# Nanobody variants against a Bacillaceae N-acetyltransferase

The target is an N-acetyltransferase from Bacillaceae.

Target sequence: MLKSDRLLLRSWSLEDADDLFDYASKEEVGPNAGWMPHKTVEESKKIIQMFLMKKEVYAIYLLGENKVIGSIGLHRHKSDYSKNSFKKELEIGFALHPSYWGQGITPEAVQLILEHAFLNLEADIIWCGHFDFNERSKRVQEKCGFSYKLTKQEKLEVFGGMDVTSLYYAITKEEYINNNGTELV

Starting nanobody, numbered sequentially: EVQLVESGGGLVQPGGSLRLSCAASGFTFGEYDMYWVRQAPGKGLEWIGVILFNDLTYYNPSLKSLVTISRDNSKNTLYLQMNSLRAEDTATYYCARQTDPNYFGSISRDKIWGQGTTVTVSS

In silico complex, binder last:
Amino acid sequence: MLKSDRLLLRSWSLEDADDLFDYASKEEVGPNAGWMPHKTVEESKKIIQMFLMKKEVYAIYLLGENKVIGSIGLHRHKSDYSKNSFKKELEIGFALHPSYWGQGITPEAVQLILEHAFLNLEADIIWCGHFDFNERSKRVQEKCGFSYKLTKQEKLEVFGGMDVTSLYYAITKEEYINNNGTELV
Amino acid sequence: EVQLVESGGGLVQPGGSLRLSCAASGFTFGEYDMYWVRQAPGKGLEWIGVILFNDLTYYNPSLKSLVTISRDNSKNTLYLQMNSLRAEDTATYYCARQTDPNYFGSISRDKIWGQGTTVTVSS
């Protein structure tokens, strides 16, 4: 498990379904990342079952409140952009309950995941994307040392085929080490 | 190793109905969102609809009255039911899967495509 003073990034449990539903049902959360709000707790339980099977998504547990307040995932990635420059590419994605925005929680969780990905999983580069209108995600990515790499024009099928502009950012292992100095060797 | 194979295309009369199938292999079928897309001759890709891992469906509004997407996880098969077909529905129909599940902040719409099956609506 990955831990800071106030956060624990842990495996999901089916007992977390109400906490997941609490943030995943909010209109401000999923649509900014291209997925529909959950309509029922049963939908949230099915998502947790998938998290347990894939083991690619952590629950963001806030220690002081004994509550899951978000999620952060680390997925396999393959892109034509790097043209075989990197042996292992991963992608992160995250969501946080809107009541906890503006408290530095998401950047803190991202830093825990980057350390794990680069040091334990031996990733060479980590990707993260955001829609051009998602200023919150952009600021998190920039604060954590990601930089712009490419733009794609895409459609959000679940929103009636809405056209979106996707910005893909990344950080290399070398950039991560340089940003964090001697802490990581 | 991921494979998607469409079938059930062919010639159909205007006003007719057709059910297309997409046989999937090489992955855990029920964990992925699945798509139907078509391409009319000389045209770009047109999205038809998506069925999410939890069986919720979303359709292109212009096609919603014509189509129904379903799947059978026990047979690893995705279906597209089309009704009241018109000449303008002549196209190659593809099924697709997202490259990886992107449920939590991943915005990628990259897909793994099938080979396509051709539907011709003509008298």

Every structure and binding effect described here is computed rather than measured.

## Tyr35Arg

Tyr35Arg, in CDR1, sharply reduces predicted binding. The parent's tyrosine rests against target Glu157. Arginine could in principle pair with that acid, but the mutant has no reliable modelled placement, so its contacts cannot explain the loss.

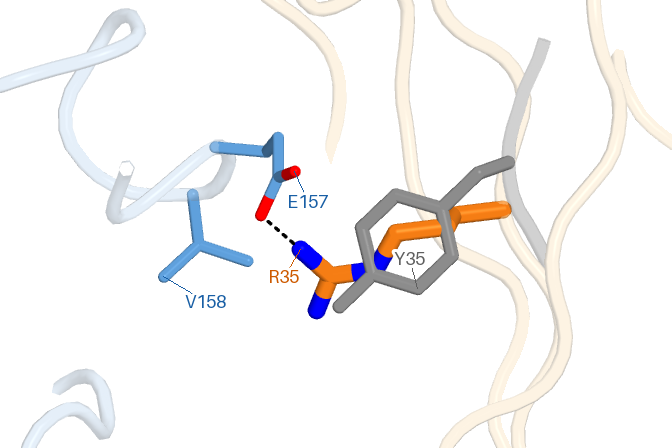
Tyr35Arg beside target Glu157 and Val158, with the old side chain gray, the new one orange and target residues blue. Here and below, any dashes link polar atoms that lie close in one sampled model; the text follows the consensus of the predictions, so the two can differ.

## Tyr32Arg and Val50Asn

Combining Tyr32Arg in CDR1 with Val50Asn in CDR2 also greatly reduces predicted binding. In the parent, Tyr32 hydrogen-bonds to target Lys54, while Val50 only grazes target Glu157 and Val158. Arginine might repel the lysine, but the new complex is too uncertain to tell, and neither swap is tested alone.

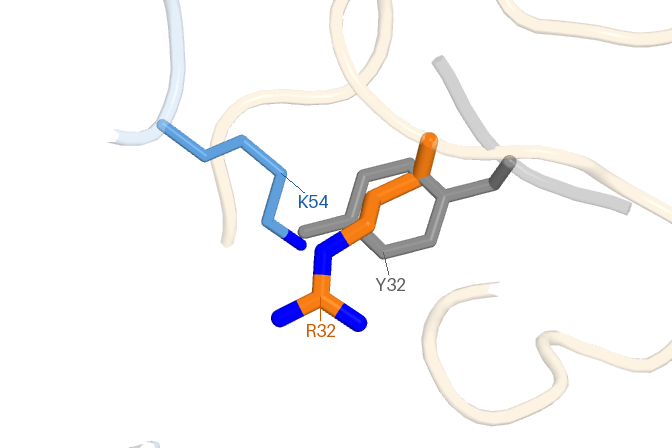
Tyr32Arg beside target Lys54.

## Asp55Gly and Ser106Gly

With Asp55Gly in CDR2 and Ser106Gly in CDR3, predicted binding falls steeply. Asp55 has no consistent target partner, whereas Ser106 hydrogen-bonds to target Glu91. Losing that hydroxyl or loosening the loops with glycine could be responsible, though there is no trustworthy pose to check.

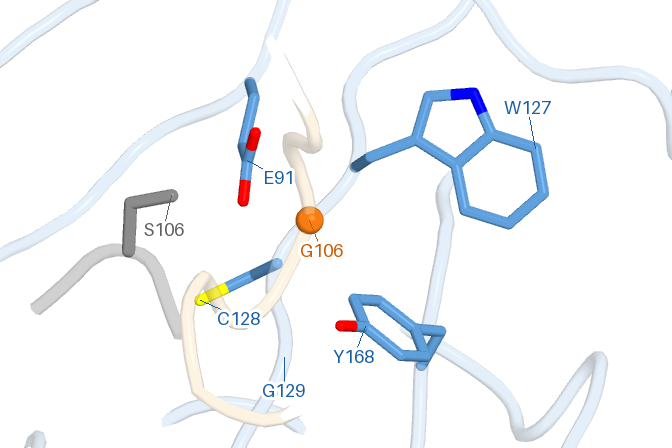
Ser106Gly, overlaid on the parent's pose, near target Glu91, Trp127 and Tyr168.

## Glu31Phe

Glu31Phe, in CDR1, greatly improves predicted binding. Glutamate touches only target Met53, while phenylalanine lies along a target helix, against Lys46, Gln49, Met50 and Met53. The methionines and the lysine's hydrocarbon stem probably suit a ring better than a carboxylate.

The backbones of binder Gly30 and Phe53 also gain hydrogen bonds to target Lys46, although binder Arg109 loses its backbone bond to target Glu154. This mutant becomes the parent sequence.

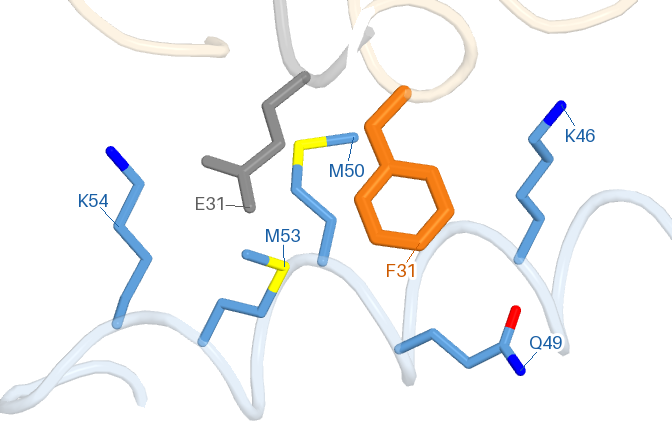
Glu31Phe with target Lys46, Gln49, Met50 and Met53.

## Tyr35Ser and Ile107Pro

Pairing Tyr35Ser with the CDR3 swap Ile107Pro leaves predicted binding far below the new parent's. Ser35 hydrogen-bonds to target Glu157 in place of the ring contact. Ile107 nestles among target Ala33, Gly129, His130, Phe131, Ser166 and Tyr168, whereas proline meets only Phe131 and Glu154, and the nanobody shifts position. Either swap could be to blame.

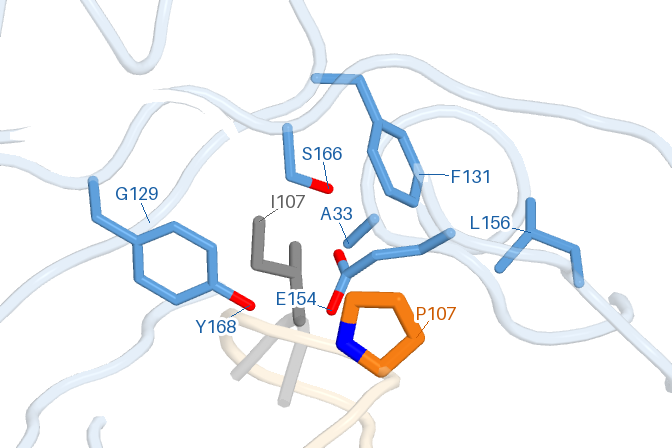
Ile107Pro among target Ala33, Phe131, Glu154 and Tyr168.

## Tyr35Ser

Tyr35Ser alone is enough to reduce predicted binding severely. Serine again hydrogen-bonds to target Glu157, and binder Asp100 loses contact with target His75. A small polar group apparently cannot replace the broad surface that tyrosine offers the Glu157 loop.

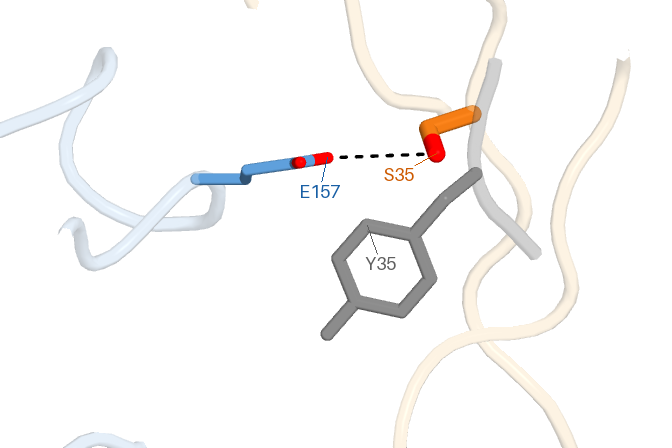
Tyr35Ser next to target Glu157.

## Asp100Tyr and Ile107Pro

Together, the CDR3 swaps Asp100Tyr and Ile107Pro leave predicted binding essentially unchanged. Tyr100 keeps aspartate's contact with target His75 but gives up its salt bridge to target Lys54. This time proline retains most of isoleucine's partners, and binder Ser108 gains a backbone hydrogen bond to target Tyr168. Proline thus seems tolerable in this setting, but the parent sequence stays.

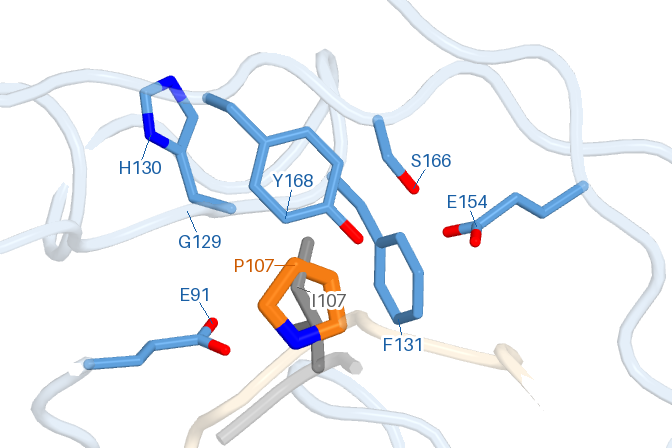
Ile107Pro with target Gly129, His130, Phe131, Ser166 and Tyr168.

## Asp100Gly

Asp100Gly makes no appreciable difference to predicted binding and is not kept. Glycine loses the salt bridge to target Lys54 and hardly reaches His75. Binder Tyr32 picks up a hydrogen bond to that lysine, which may compensate.

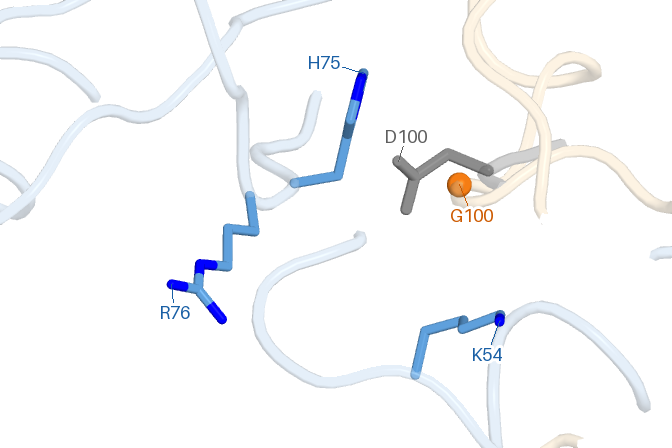
Asp100Gly near target Lys54, His75 and Arg76.

## Ser106Glu

Predicted binding is strongly reduced by Ser106Glu. In the parent, serine hydrogen-bonds to target His75 and Glu91. Glutamate makes neither bond and merely brushes target Ala33 and Glu91. A longer, negatively charged side chain is probably a poor match for a site that already holds an acid.

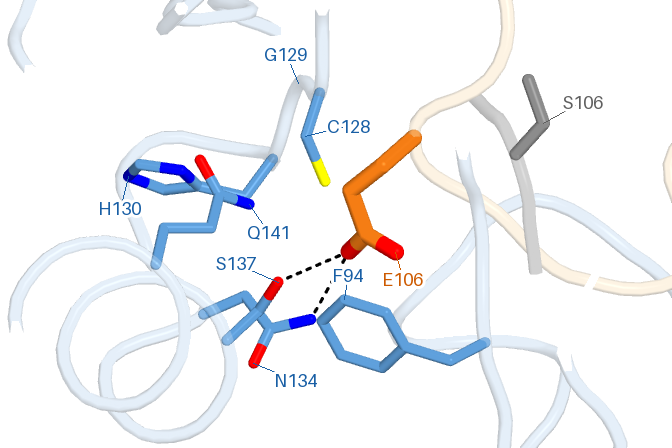
Ser106Glu with target Phe94, Cys128, Gly129 and His130.

## Phe31Gln and Ser106His

Phe31Gln plus Ser106His causes a large drop in predicted binding. The swaps remove both the ring on the target helix and the hydroxyl that bonds to target His75 and Glu91. Both losses plausibly matter, but no dependable complex emerges to show what the replacements do.

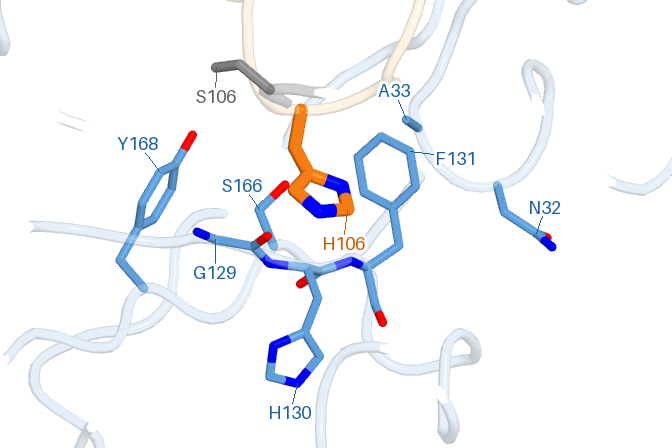
Ser106His, overlaid on the parent's pose, near target Ala33, His130, Phe131 and Tyr168.

## Asp100Glu and Asp110Glu

Asp100Glu and Asp110Glu, both in CDR3, improve predicted binding. Glu100 preserves the salt bridge to target Lys54 and the contact with His75. Where Asp110 only skims target Lys78, Glu110 forms a salt bridge with target Lys152. Extra reach at the same charge may help, though neither swap can be credited separately. Both enter the parent sequence.

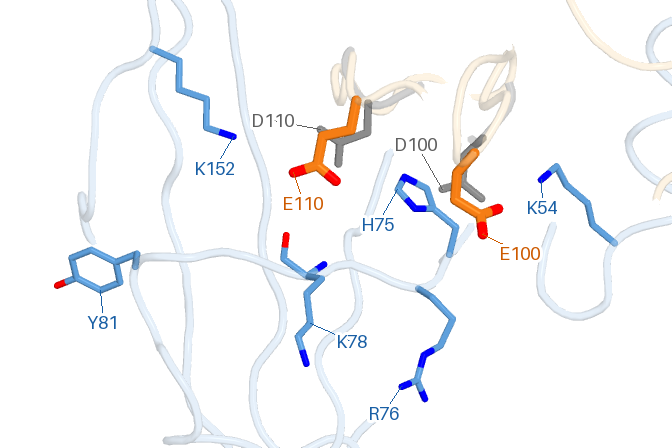
Asp100Glu and Asp110Glu with target Lys54, His75, Lys78 and Lys152.

## Asn54Ser

After Asn54Ser in CDR2, predicted binding is about the same. Asparagine's hydrogen bond to target Glu43 disappears and serine finds no lasting partner, while binder Leu56 gains contact with target Lys39. The bond appears dispensable or offset, and the parent keeps Asn54.

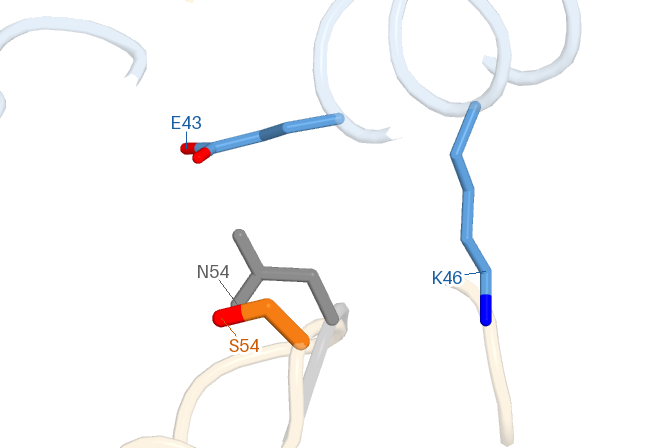
Asn54Ser near target Glu43 and Lys46.

## Tyr35Lys

Tyr35Lys reduces predicted binding. Lysine stays against target Glu157 and adds a salt bridge to it, but binder Lys111 loses its own bridge to that glutamate, and binder Arg109 loses contact with target Leu156. The new charge may simply displace an existing partner while sacrificing the ring.

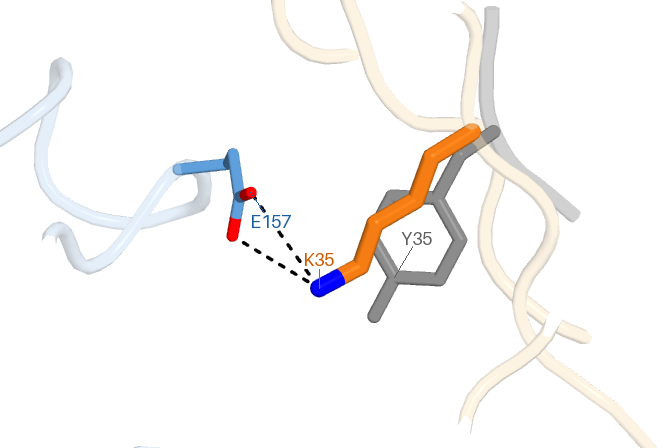
Tyr35Lys beside target Glu157.

## Leu56Tyr and Tyr58Gln

Predicted binding improves with the CDR2 pair Leu56Tyr and Tyr58Gln. In the parent, Leu56 scarcely meets target Glu43, and Tyr58 covers target Met36 and Val158. Now Tyr56 takes over Met36, while Gln58 lies against target Val158 and Gly160.

Binder Asn102 also gains a backbone hydrogen bond to target Trp35, and binder Ser108 a hydrogen bond to target Glu91. The pair may cover these target loops more fully, though each swap's share is unknown. Both are carried forward.

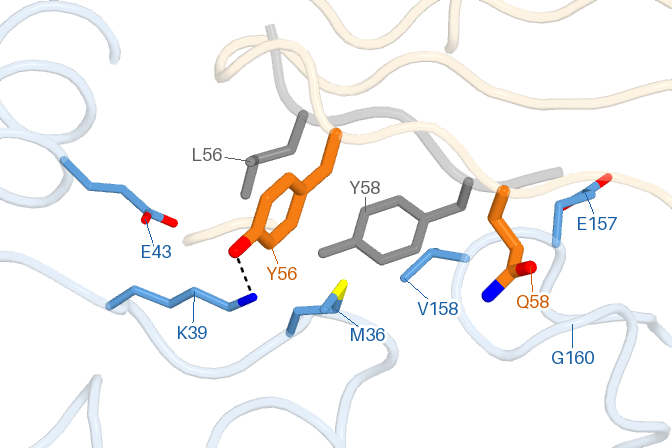
Leu56Tyr and Tyr58Gln with target Met36, Glu43, Val158 and Gly160.

## Phe31Tyr and Ile107Arg

Phe31Tyr with Ile107Arg reduces predicted binding by a wide margin. Tyr31 keeps the helix contacts and adds a hydrogen bond to target Gln49. Arg107 gains a salt bridge to target Glu154 and a hydrogen bond to Ser166, but loses target Ala33 and His130. Binder Phe104 also parts from target Ser71 and Gly73, and binder Tyr56 from target Met36.

Fitting a long, charged side chain into isoleucine's site seems the likelier cost, although the swaps are not separated.

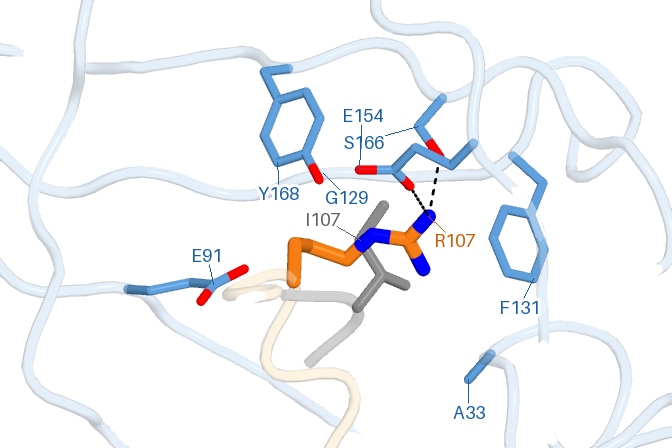
Ile107Arg among target Glu91, Phe131, Glu154, Ser166 and Tyr168.

## What this target wants from a binder

The best design carries Glu31Phe, Leu56Tyr, Tyr58Gln, Asp100Glu and Asp110Glu, and its predicted binding is much improved over the start.

Final sequence: EVQLVESGGGLVQPGGSLRLSCAASGFTFGFYDMYWVRQAPGKGLEWIGVILFNDYTQYNPSLKSLVTISRDNSKNTLYLQMNSLRAEDTATYYCARQTEPNYFGSISREKIWGQGTTVTVSS

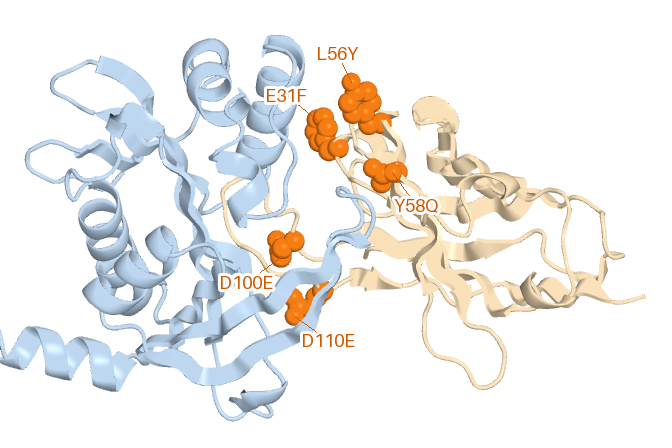
The final complex, with the target pale blue, the binder pale orange and side chains that differ from the start as orange spheres.

In CDR1, the predictions favor aromatic rings: phenylalanine at 31 along the target's Lys46 to Met53 helix, and tyrosine at 35 against target Glu157. Framework Trp47 shares the Glu157 loop. In CDR2, they favor Tyr56 and Gln58 together, spanning target Met36, Val158 and Gly160.

CDR3 meets the target's strands through Phe104, which is never varied, Ser106 and Ile107. The predictions favor a small hydroxyl at 106 and a compact nonpolar side chain at 107. Glutamates at 100 and 110 are favored as a pair, although 100 tolerates glycine and Glu110's salt bridge is not among the final contacts.

The swaps to avoid, on these predictions, are small or positive residues at 35, glutamate at 106 and probably arginine at 107. A new hydrogen bond or salt bridge does not reliably improve modelled binding when it comes at the expense of existing packing.